Side-chain changes in a nanobody against an HPr domain-containing protein

The target is an HPr domain-containing protein from Bacillota, possibly a single domain of it. Its site combines a largely hydrophobic helix with neighbouring strands and loops that carry aromatic, polar and acidic residues.

Target sequence: MSEEKALVTIRNDVIHFRPIARLKDLGRKLDVDIYLSYQGETFSISSIIAITAWELQRGCQIEVLVRGTGDVSSELRTIVAFVEGGWGE

Starting nanobody (VHH) sequence: EVQLLESGGGEVQPGGSLRLSCAASGFTFSSYAMSWYRQAPGKQREWVSVIISDGLTDYAESVKGRFTISRDNAKNTLYLQMSSLRAEDTAVYYCAKLNRGDSPGAAYWGQGTLVTVKP

Predicted structure:
């Protein structure tokens, strides 16, 4: 098991259900586990409602943690690009 | 000024039930996600459950199937129905108003109510 972290800043006006579900799907396709941390609280990406309750908005900074069975550096870069690029919105 | 007052804690036998309440004031209750957290002696505070403004809910794995969060927006009250209680559920339980993502700080906290599950 290995893990990598990155800080990212939200560029969307607000993050609702669908962006979070898209990130969960990306994690599944990359075969990694994704965790998000905000203001001292951490959830698995599968906790969609708990993450939705953060009501992340433009300028919020979150930490993305990616965990997998091998080197996850490329998966982390892909996920960071997705998030900073607007969560598919 | 935001005020959160938890009640309903007490001593209970394993397998028992308790219902916690949180009376909220000082904000538009129906517009905010509300959460329960708990802190056992000597441990870090842990998230228990959340209910968002439209009524959808989520739970920590350790309590899923045993605890139910609900809200009554007409009474400005948050609830936690706890059943099948275990010794590891012993903790101070806190009601939390979750801030929106553009606000400093993650949550506003109540004073807590103690739940003790006796052997």
């Amino acid at each position: 098991m290995s893990e990598e972290k990155a800080l990212v800043t939200i560029r969307n006006d607000v993050i609702h259900f669908r962006p979070i579900a898209r990130l969960k799907d990306l994690g599944r396709k990359l075969d990694v586990d994704i965790y998000l941390s905000y203001q001292g609280e951490t959830f698995s990406i599968s906790s969609i409602i708990a993450i939705t309750a953060w009501e992340l908005q433009r300028g919020c900074q979150i930490e993305v943690l990616v965990r997998g069975t091998g080197d996850v550096s490329s998966e982390l870069r892909t996920i960071v690009a997705f998030v900073e690029g607007g969560w598919g919105e | 000024e935001v005020q959160l007052l938890e009640s309903g804690g007490g001593e209970v036998q394993p397998g028992g039930s308790l219902r916690l309440s949180c009376a909220a004031s000082g904000f538009t209750f129906s517009s905010y996600a509300m959460s329960w957290y708990r802190q056992a002696p000597g441990k870090q505070r842990e998230w228990v459950s959340v209910i968002i403004s439209d009524g959808l809910t989520d739970y920590a794995e350790s309590v899923k199937g045993r605890f139910t969060i609900s809200r009554d927006n007409a009474k400005n009250t948050l609830y936690l129905q706890m059943s099948s209680l275990r010794a590891e559920d012993t903790a101070v339980y806190y009601c939390a108003k979750l801030n929106r993502g553009d606000s400093p700080g993650a949550a506003y906290w109540g004073q807590g109510t103690l739940v003790t599950v006796k052997p």

All structures and outcomes here are predictions, with no experimental measurements behind them. Numbering runs sequentially along each chain and follows no antibody scheme. Each variant is made from the best design so far, called the parent, and compared with it.

Q: Is the A106L variant predicted to gain or lose affinity for the target?

A: It gains a great deal of predicted affinity and becomes the parent. In the binder's CDR3 loop, Ala106 only grazes target Gln39. Leu106 makes a backbone hydrogen bond to Gln39 and packs against target Glu41, suggesting that the longer side chain reaches a surface alanine leaves uncovered.

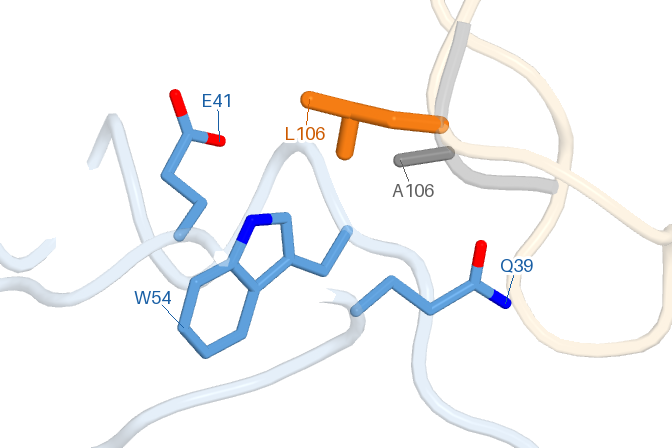
A106L, with the old side chain in gray, the new one in orange and target Gln39, Glu41 and Trp54 in blue. In every panel, a dashed line is a polar contact in that particular model; a bond that most other predictions lack is treated as absent in the text.

Q: How does the V50A variant fare compared with the parent?

A: It fares far worse in the prediction and is dropped. Val50 in CDR2 rests on Ile49 and Ala50 of the target helix. With alanine, no reliable complex emerges, probably because removing two methyl groups leaves a gap in the hydrophobic contact.

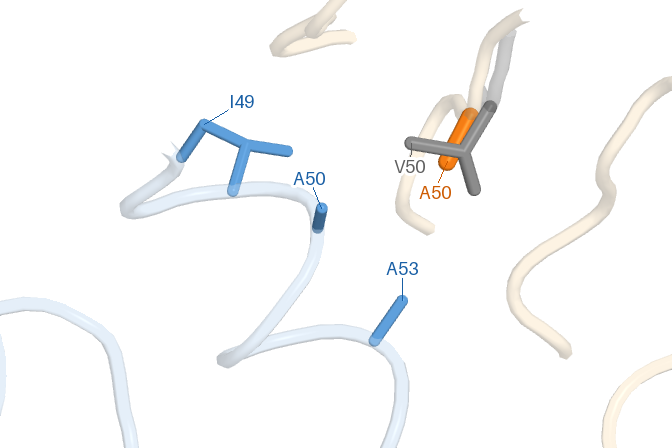
V50A beside target Ile49, Ala50 and Ala53.

Q: What is the predicted effect of D58I on binding?

A: Strongly negative, so the parent stays. Asp58 in CDR2 lies against target Ser47 and Ile49, where the helix begins, while the isoleucine variant cannot be placed with confidence. The exposed backbone NH groups at the start of a helix often suit a carboxylate, which may be what isoleucine lacks.

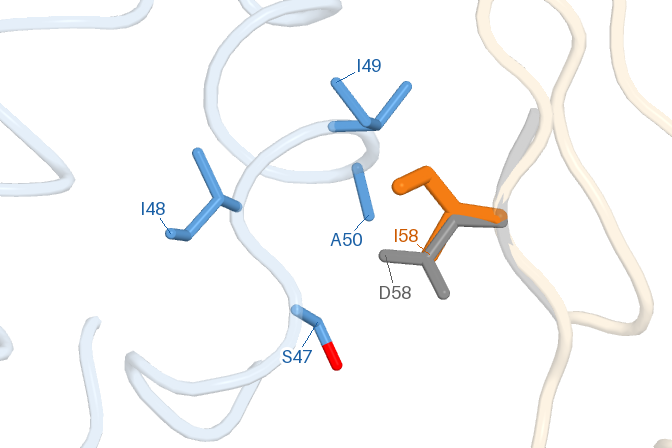
D58I laid onto the parent's pose, with target Ser47, Ile48, Ile49 and Ala50.

Q: Do L98Q and D102S together favour or disfavour binding?

A: They are predicted to disfavour it, and neither is kept. In CDR3, Leu98 brushes target Ala53, and Gln98 has only marginal contact with Ala53 and Trp54. Binder Asp102 packs against target Gln57, whereas Ser102 merely skims Gln57 and Tyr38. Looser packing may contribute, but the two changes cannot be judged separately.

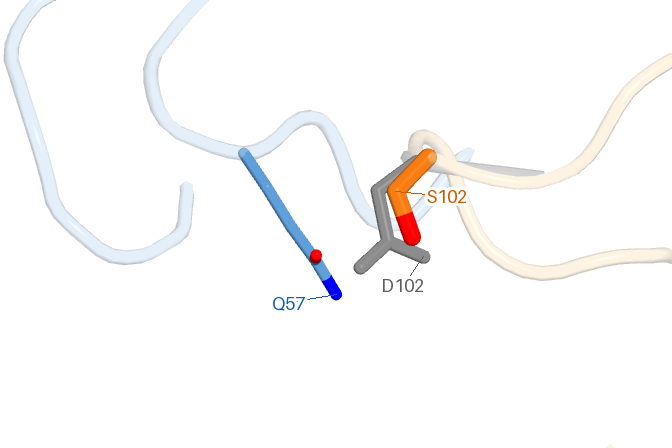
D102S beside target Gln57.

Q: Is predicted binding increased, decreased or unchanged by L106P?

A: Greatly decreased, and leucine stays. Binder Leu106 has a backbone hydrogen bond to target Gln39 and leans on Glu41; with proline, the binding arrangement is uncertain. Proline has no backbone NH and restricts the chain's shape, either of which could upset these contacts.

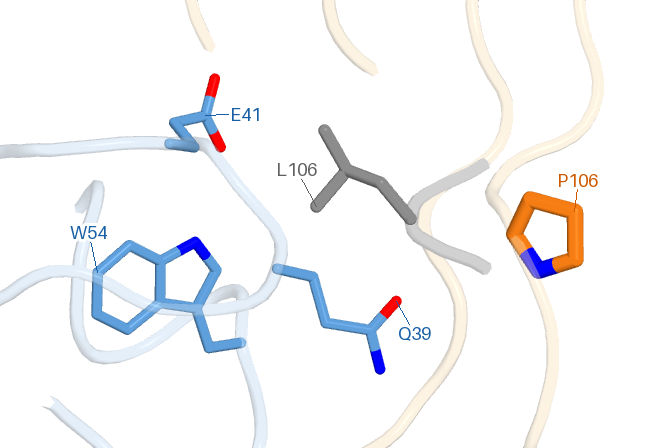
L106P laid onto the parent's pose, with target Gln39, Glu41 and Trp54.

Q: Does the G101V variant gain or lose affinity?

A: It loses much predicted affinity and is set aside. Gly101 in CDR3 forms backbone-to-backbone hydrogen bonds with target Trp54 and Glu55, and the valine variant yields no dependable complex. Such a close approach probably relies on glycine's small size or its unusual range of backbone angles.

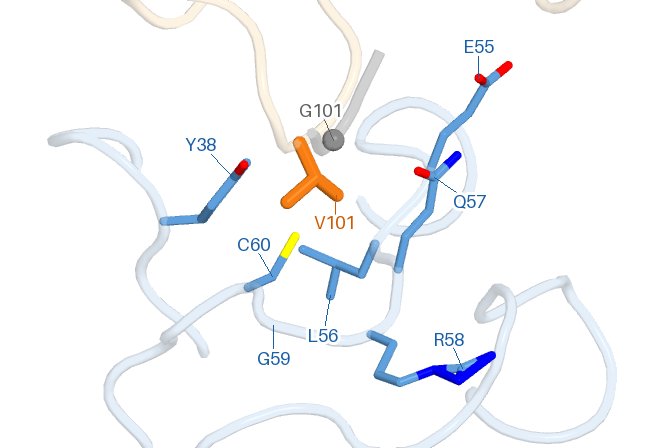
G101V among target residues including Tyr38, Glu55, Gln57 and Cys60.

Q: How does the D58Y variant compare with the parent?

A: It is predicted to fare far worse, so aspartate remains. Binder Asp58 sits against target Ser47 and Ile49, but tyrosine leaves the nanobody without a convincing placement. Like isoleucine, it is bulkier and uncharged, and its hydroxyl appears to be no substitute for a carboxylate.

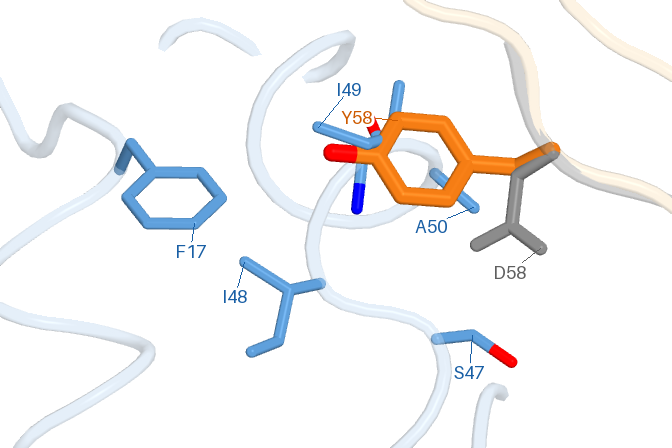
D58Y laid onto the parent's pose, with target Phe17 and Ser47 through Ala50.

Q: What effect does L98F have on modelled binding?

A: A strongly negative one, and the change is discarded. Binder Leu98 hardly reaches target Ala53, while Phe98 packs against both Ala53 and Trp54. However, binder Gly101 loses its backbone hydrogen bonds with target Trp54 and Glu55, and binder Asp102 loses its packing on target Gln57. The ring seems to win local contact by displacing the rest of the loop.

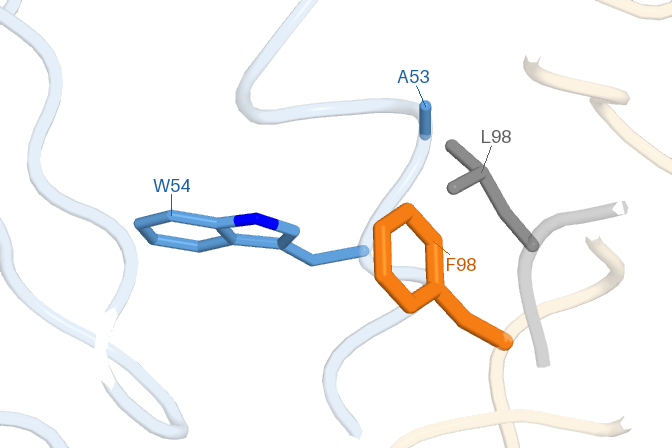
L98F beside target Ala53 and Trp54.

Q: Does combining D58E and L106Y favour or disfavour binding?

A: It favours predicted binding, and both changes pass into the new parent. Binder Glu58 keeps aspartate's packing on target Ser47 and Ile49 and adds hydrogen bonds to the backbone of Ile48, Ile49 and Ala50. The extra methylene plausibly lets the carboxylate cap the helix.

Binder Tyr106 keeps leucine's backbone hydrogen bond to target Gln39 and its contact with Glu41. It also packs against Gln39 and Trp54 and forms a hydrogen bond to Trp54. Both changes add contacts, so the gain cannot be assigned to either alone.

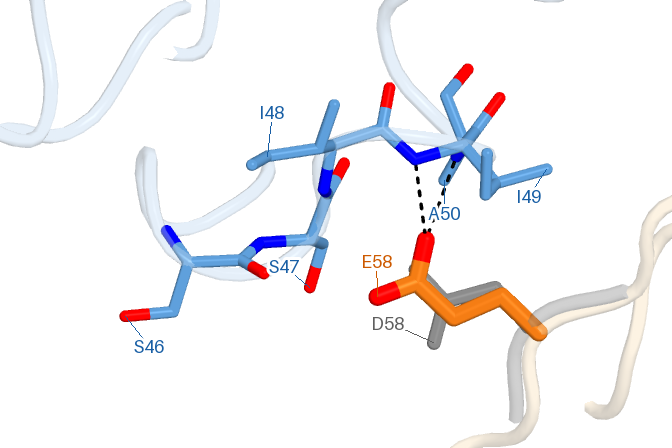
D58E beside target Ser46 through Ala50.

Q: Does E58N leave predicted binding increased, decreased or unchanged?

A: Sharply decreased, so glutamate is retained. Binder Glu58 bonds to the backbone of target Ile48, Ile49 and Ala50, whereas the asparagine variant has no trustworthy fit. Asparagine is polar but shorter and neutral, which suggests that polarity alone is not enough here.

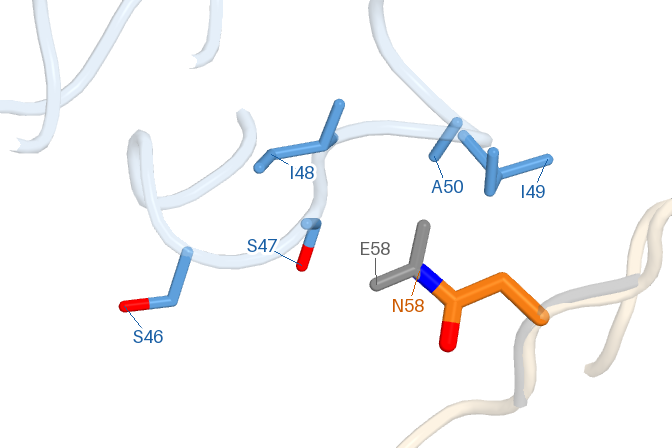
E58N laid onto the parent's pose, with target Ser46 through Ala50.

Q: Does the variant with L56I and E58D gain or lose affinity?

A: It loses predicted affinity heavily, and the parent stands. In CDR2, Leu56 lies on target Ile49 and Glu58 bonds to the helix backbone; the variant's contacts cannot be established. Aspartate's shorter reach or isoleucine's branching near the backbone could matter. Earlier parents tolerate Asp58, so it cannot simply be given all the blame.

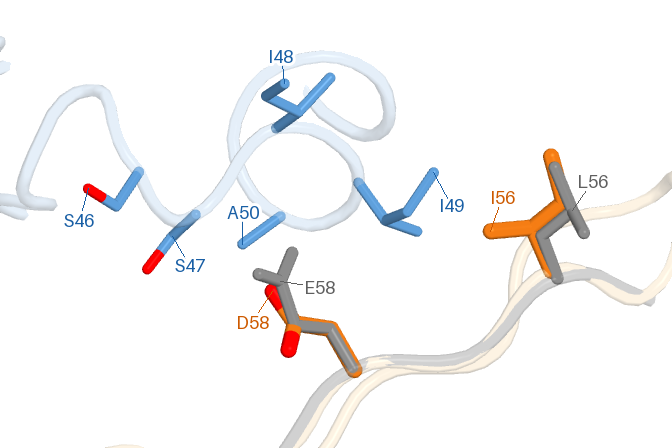
L56I and E58D laid onto the parent's pose, with target Ser46 through Ala50.

Q: How does the Y106F variant fare against the target?

A: It is predicted to fare worse than the parent, which keeps tyrosine. Binder Phe106 preserves the backbone hydrogen bond to target Gln39 and the packing on Gln39, Glu41 and Trp54, but loses the hydrogen bond to Trp54. Binder Gly101 gains a backbone hydrogen bond to target Tyr38, apparently without making up the difference. This points to a contribution from the tyrosine hydroxyl itself.

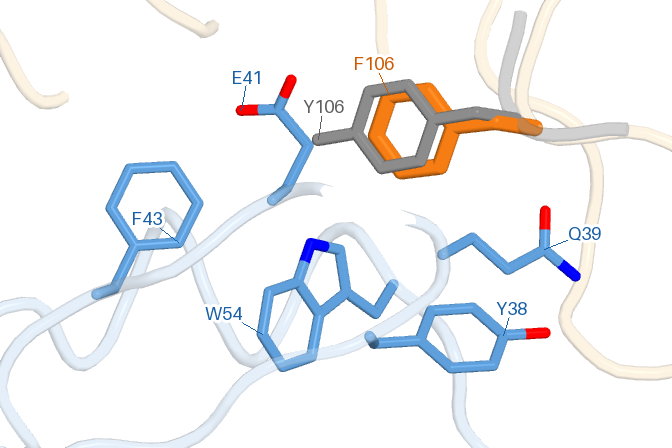
Y106F with target Tyr38, Gln39, Glu41, Phe43 and Trp54.

Q: What is the computed effect of T57R with R100H on binding?

A: Strongly negative, and neither is carried forward. Thr57 in CDR2 scarcely meets target Ile49, while Arg100 in CDR3 packs against target Glu55 and forms a salt bridge with it. The variant has no well-defined position on the target. Histidine, shorter and mostly neutral, is unlikely to sustain the bridge, though T57R may also contribute.

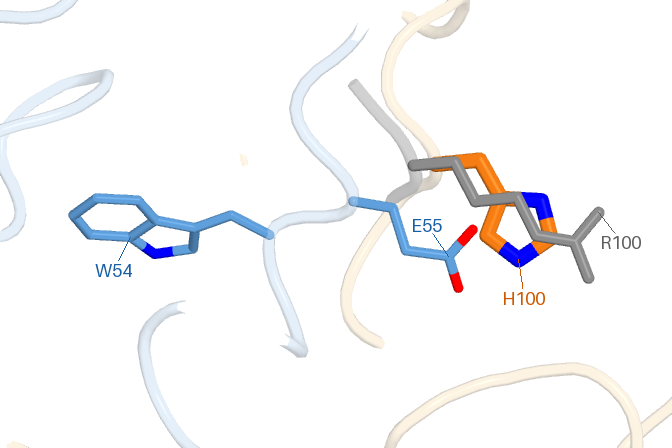
R100H laid onto the parent's pose, with target Trp54 and Glu55.

Q: Does R100F favour or disfavour binding?

A: It strongly disfavours predicted binding, and arginine stays. Phenylalanine cannot reproduce the salt bridge from binder Arg100 to target Glu55, and no credible complex results. As a single change, this is more direct evidence that a long, positive side chain suits the position.

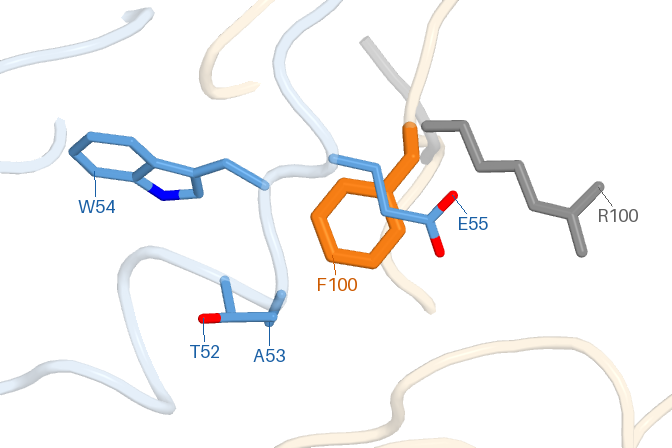
R100F laid onto the parent's pose, with target Thr52 through Glu55.

Q: With D102G, is modelled binding increased, decreased or unchanged?

A: Increased, and this variant becomes the parent. Binder Asp102 packs against target Gln57; Gly102 instead makes a backbone hydrogen bond to target Tyr38. Binder Ser103 gains a backbone hydrogen bond to target Gln39, while binder Arg100 loses its packing on target Glu55 but keeps the salt bridge. Glycine's flexibility may let the loop's backbone settle against the target.

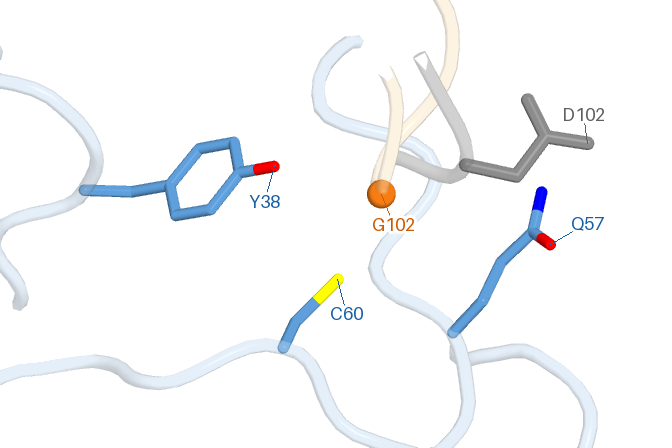
D102G with target Tyr38, Gln57 and Cys60.

Q: Is affinity expected to rise or fall with V50Y and G102F?

A: It is expected to fall steeply, so both are dropped. Binder Val50 rests on target Ile49 and Ala50, and binder Gly102 bonds to target Tyr38. With aromatic rings at both positions, the model cannot settle on a complex. Either ring could crowd the interface, and their effects are not separated.

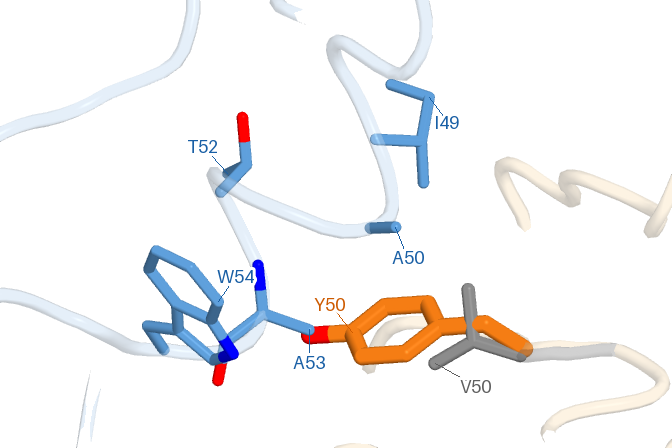
V50Y laid onto the parent's pose, with target Ile49, Ala50, Thr52, Ala53 and Trp54.

Q: How does the V50G variant fare relative to the parent?

A: Far worse, by prediction, and valine remains. Glycine removes the binder side chain that covers target Ile49 and Ala50, leaving the interface unresolved. Together with V50A, this suggests that the position needs enough hydrophobic bulk to meet the helix.

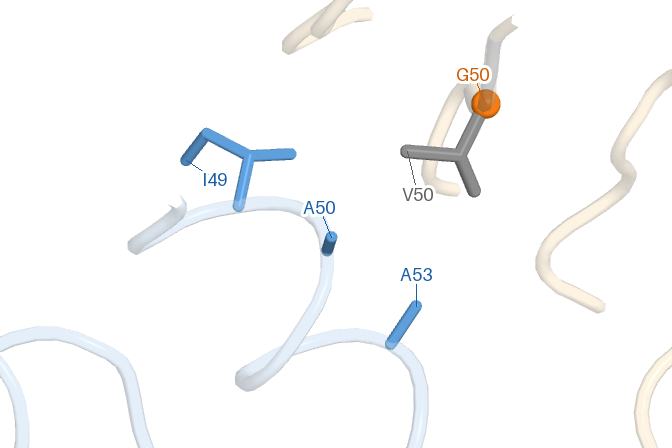
V50G laid onto the parent's pose, with target Ile49, Ala50 and Ala53.

Q: What effect do I52Y and G105K have on predicted binding?

A: A strongly negative one, and neither is kept. Ile52 in CDR2 packs against target Ile49 and Ala53, and Gly105 in CDR3 lightly touches target Gln39. The variant cannot be positioned reliably. Tyrosine may be too large for the helix face, or lysine may disturb CDR3, but the contacts do not say which.

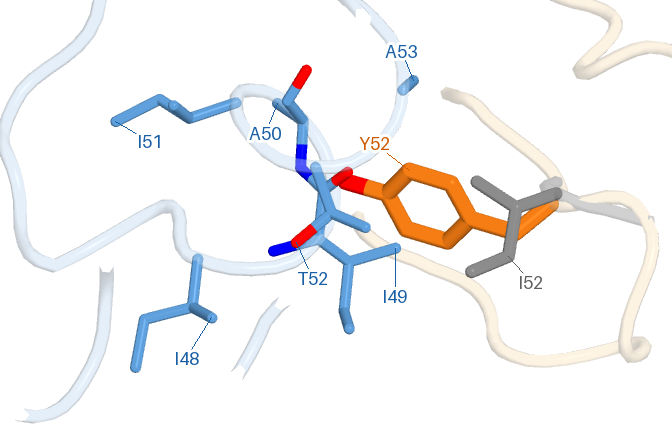
I52Y laid onto the parent's pose, with target Ile48 through Ala53.

The best design overall is the D102G variant, which differs from the start by D58E, D102G and A106Y. It is predicted to bind far better than the starting nanobody, and its interface is modelled with confidence.

Final sequence: EVQLLESGGGEVQPGGSLRLSCAASGFTFSSYAMSWYRQAPGKQREWVSVIISDGLTEYAESVKGRFTISRDNAKNTLYLQMSSLRAEDTAVYYCAKLNRGGSPGYAYWGQGTLVTVKP

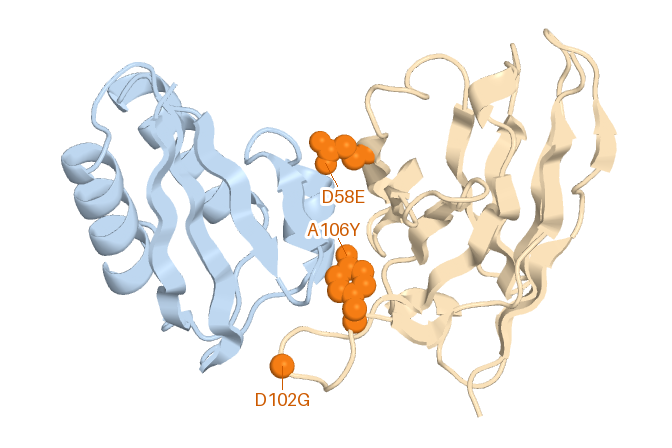
The whole final complex, with the target in pale blue, the binder in pale orange and the side chains that differ from the start as orange spheres.

Along the target helix, the predictions favour closely fitting hydrophobic side chains. Binder Ala33, Val50, Ile52 and Leu56 together cover target Ile49, Ala50 and Ala53. Binder position 58 is best served by an acid, with glutamate reaching the backbone at the start of the helix. In the binder's framework, Trp47 lies on target Phe43 and Ala50, while Tyr37 and Arg45 meet target Glu41 with a hydrogen bond and a salt bridge, although no variant tests these three.

In CDR3, the predictions favour Arg100 opposite target Glu55, glycines at 101 and 102 for backbone hydrogen bonding, and Tyr106, whose ring packs against target Gln39, Glu41 and Trp54 and whose hydroxyl appears to bond to Trp54. In the binder, they disfavour shrinking Val50, neutral replacements at 58 or 100, valine at 101, proline at 106, and phenylalanine at 98, where extra packing comes with the loss of the loop's backbone hydrogen bonds to target Trp54 and Glu55.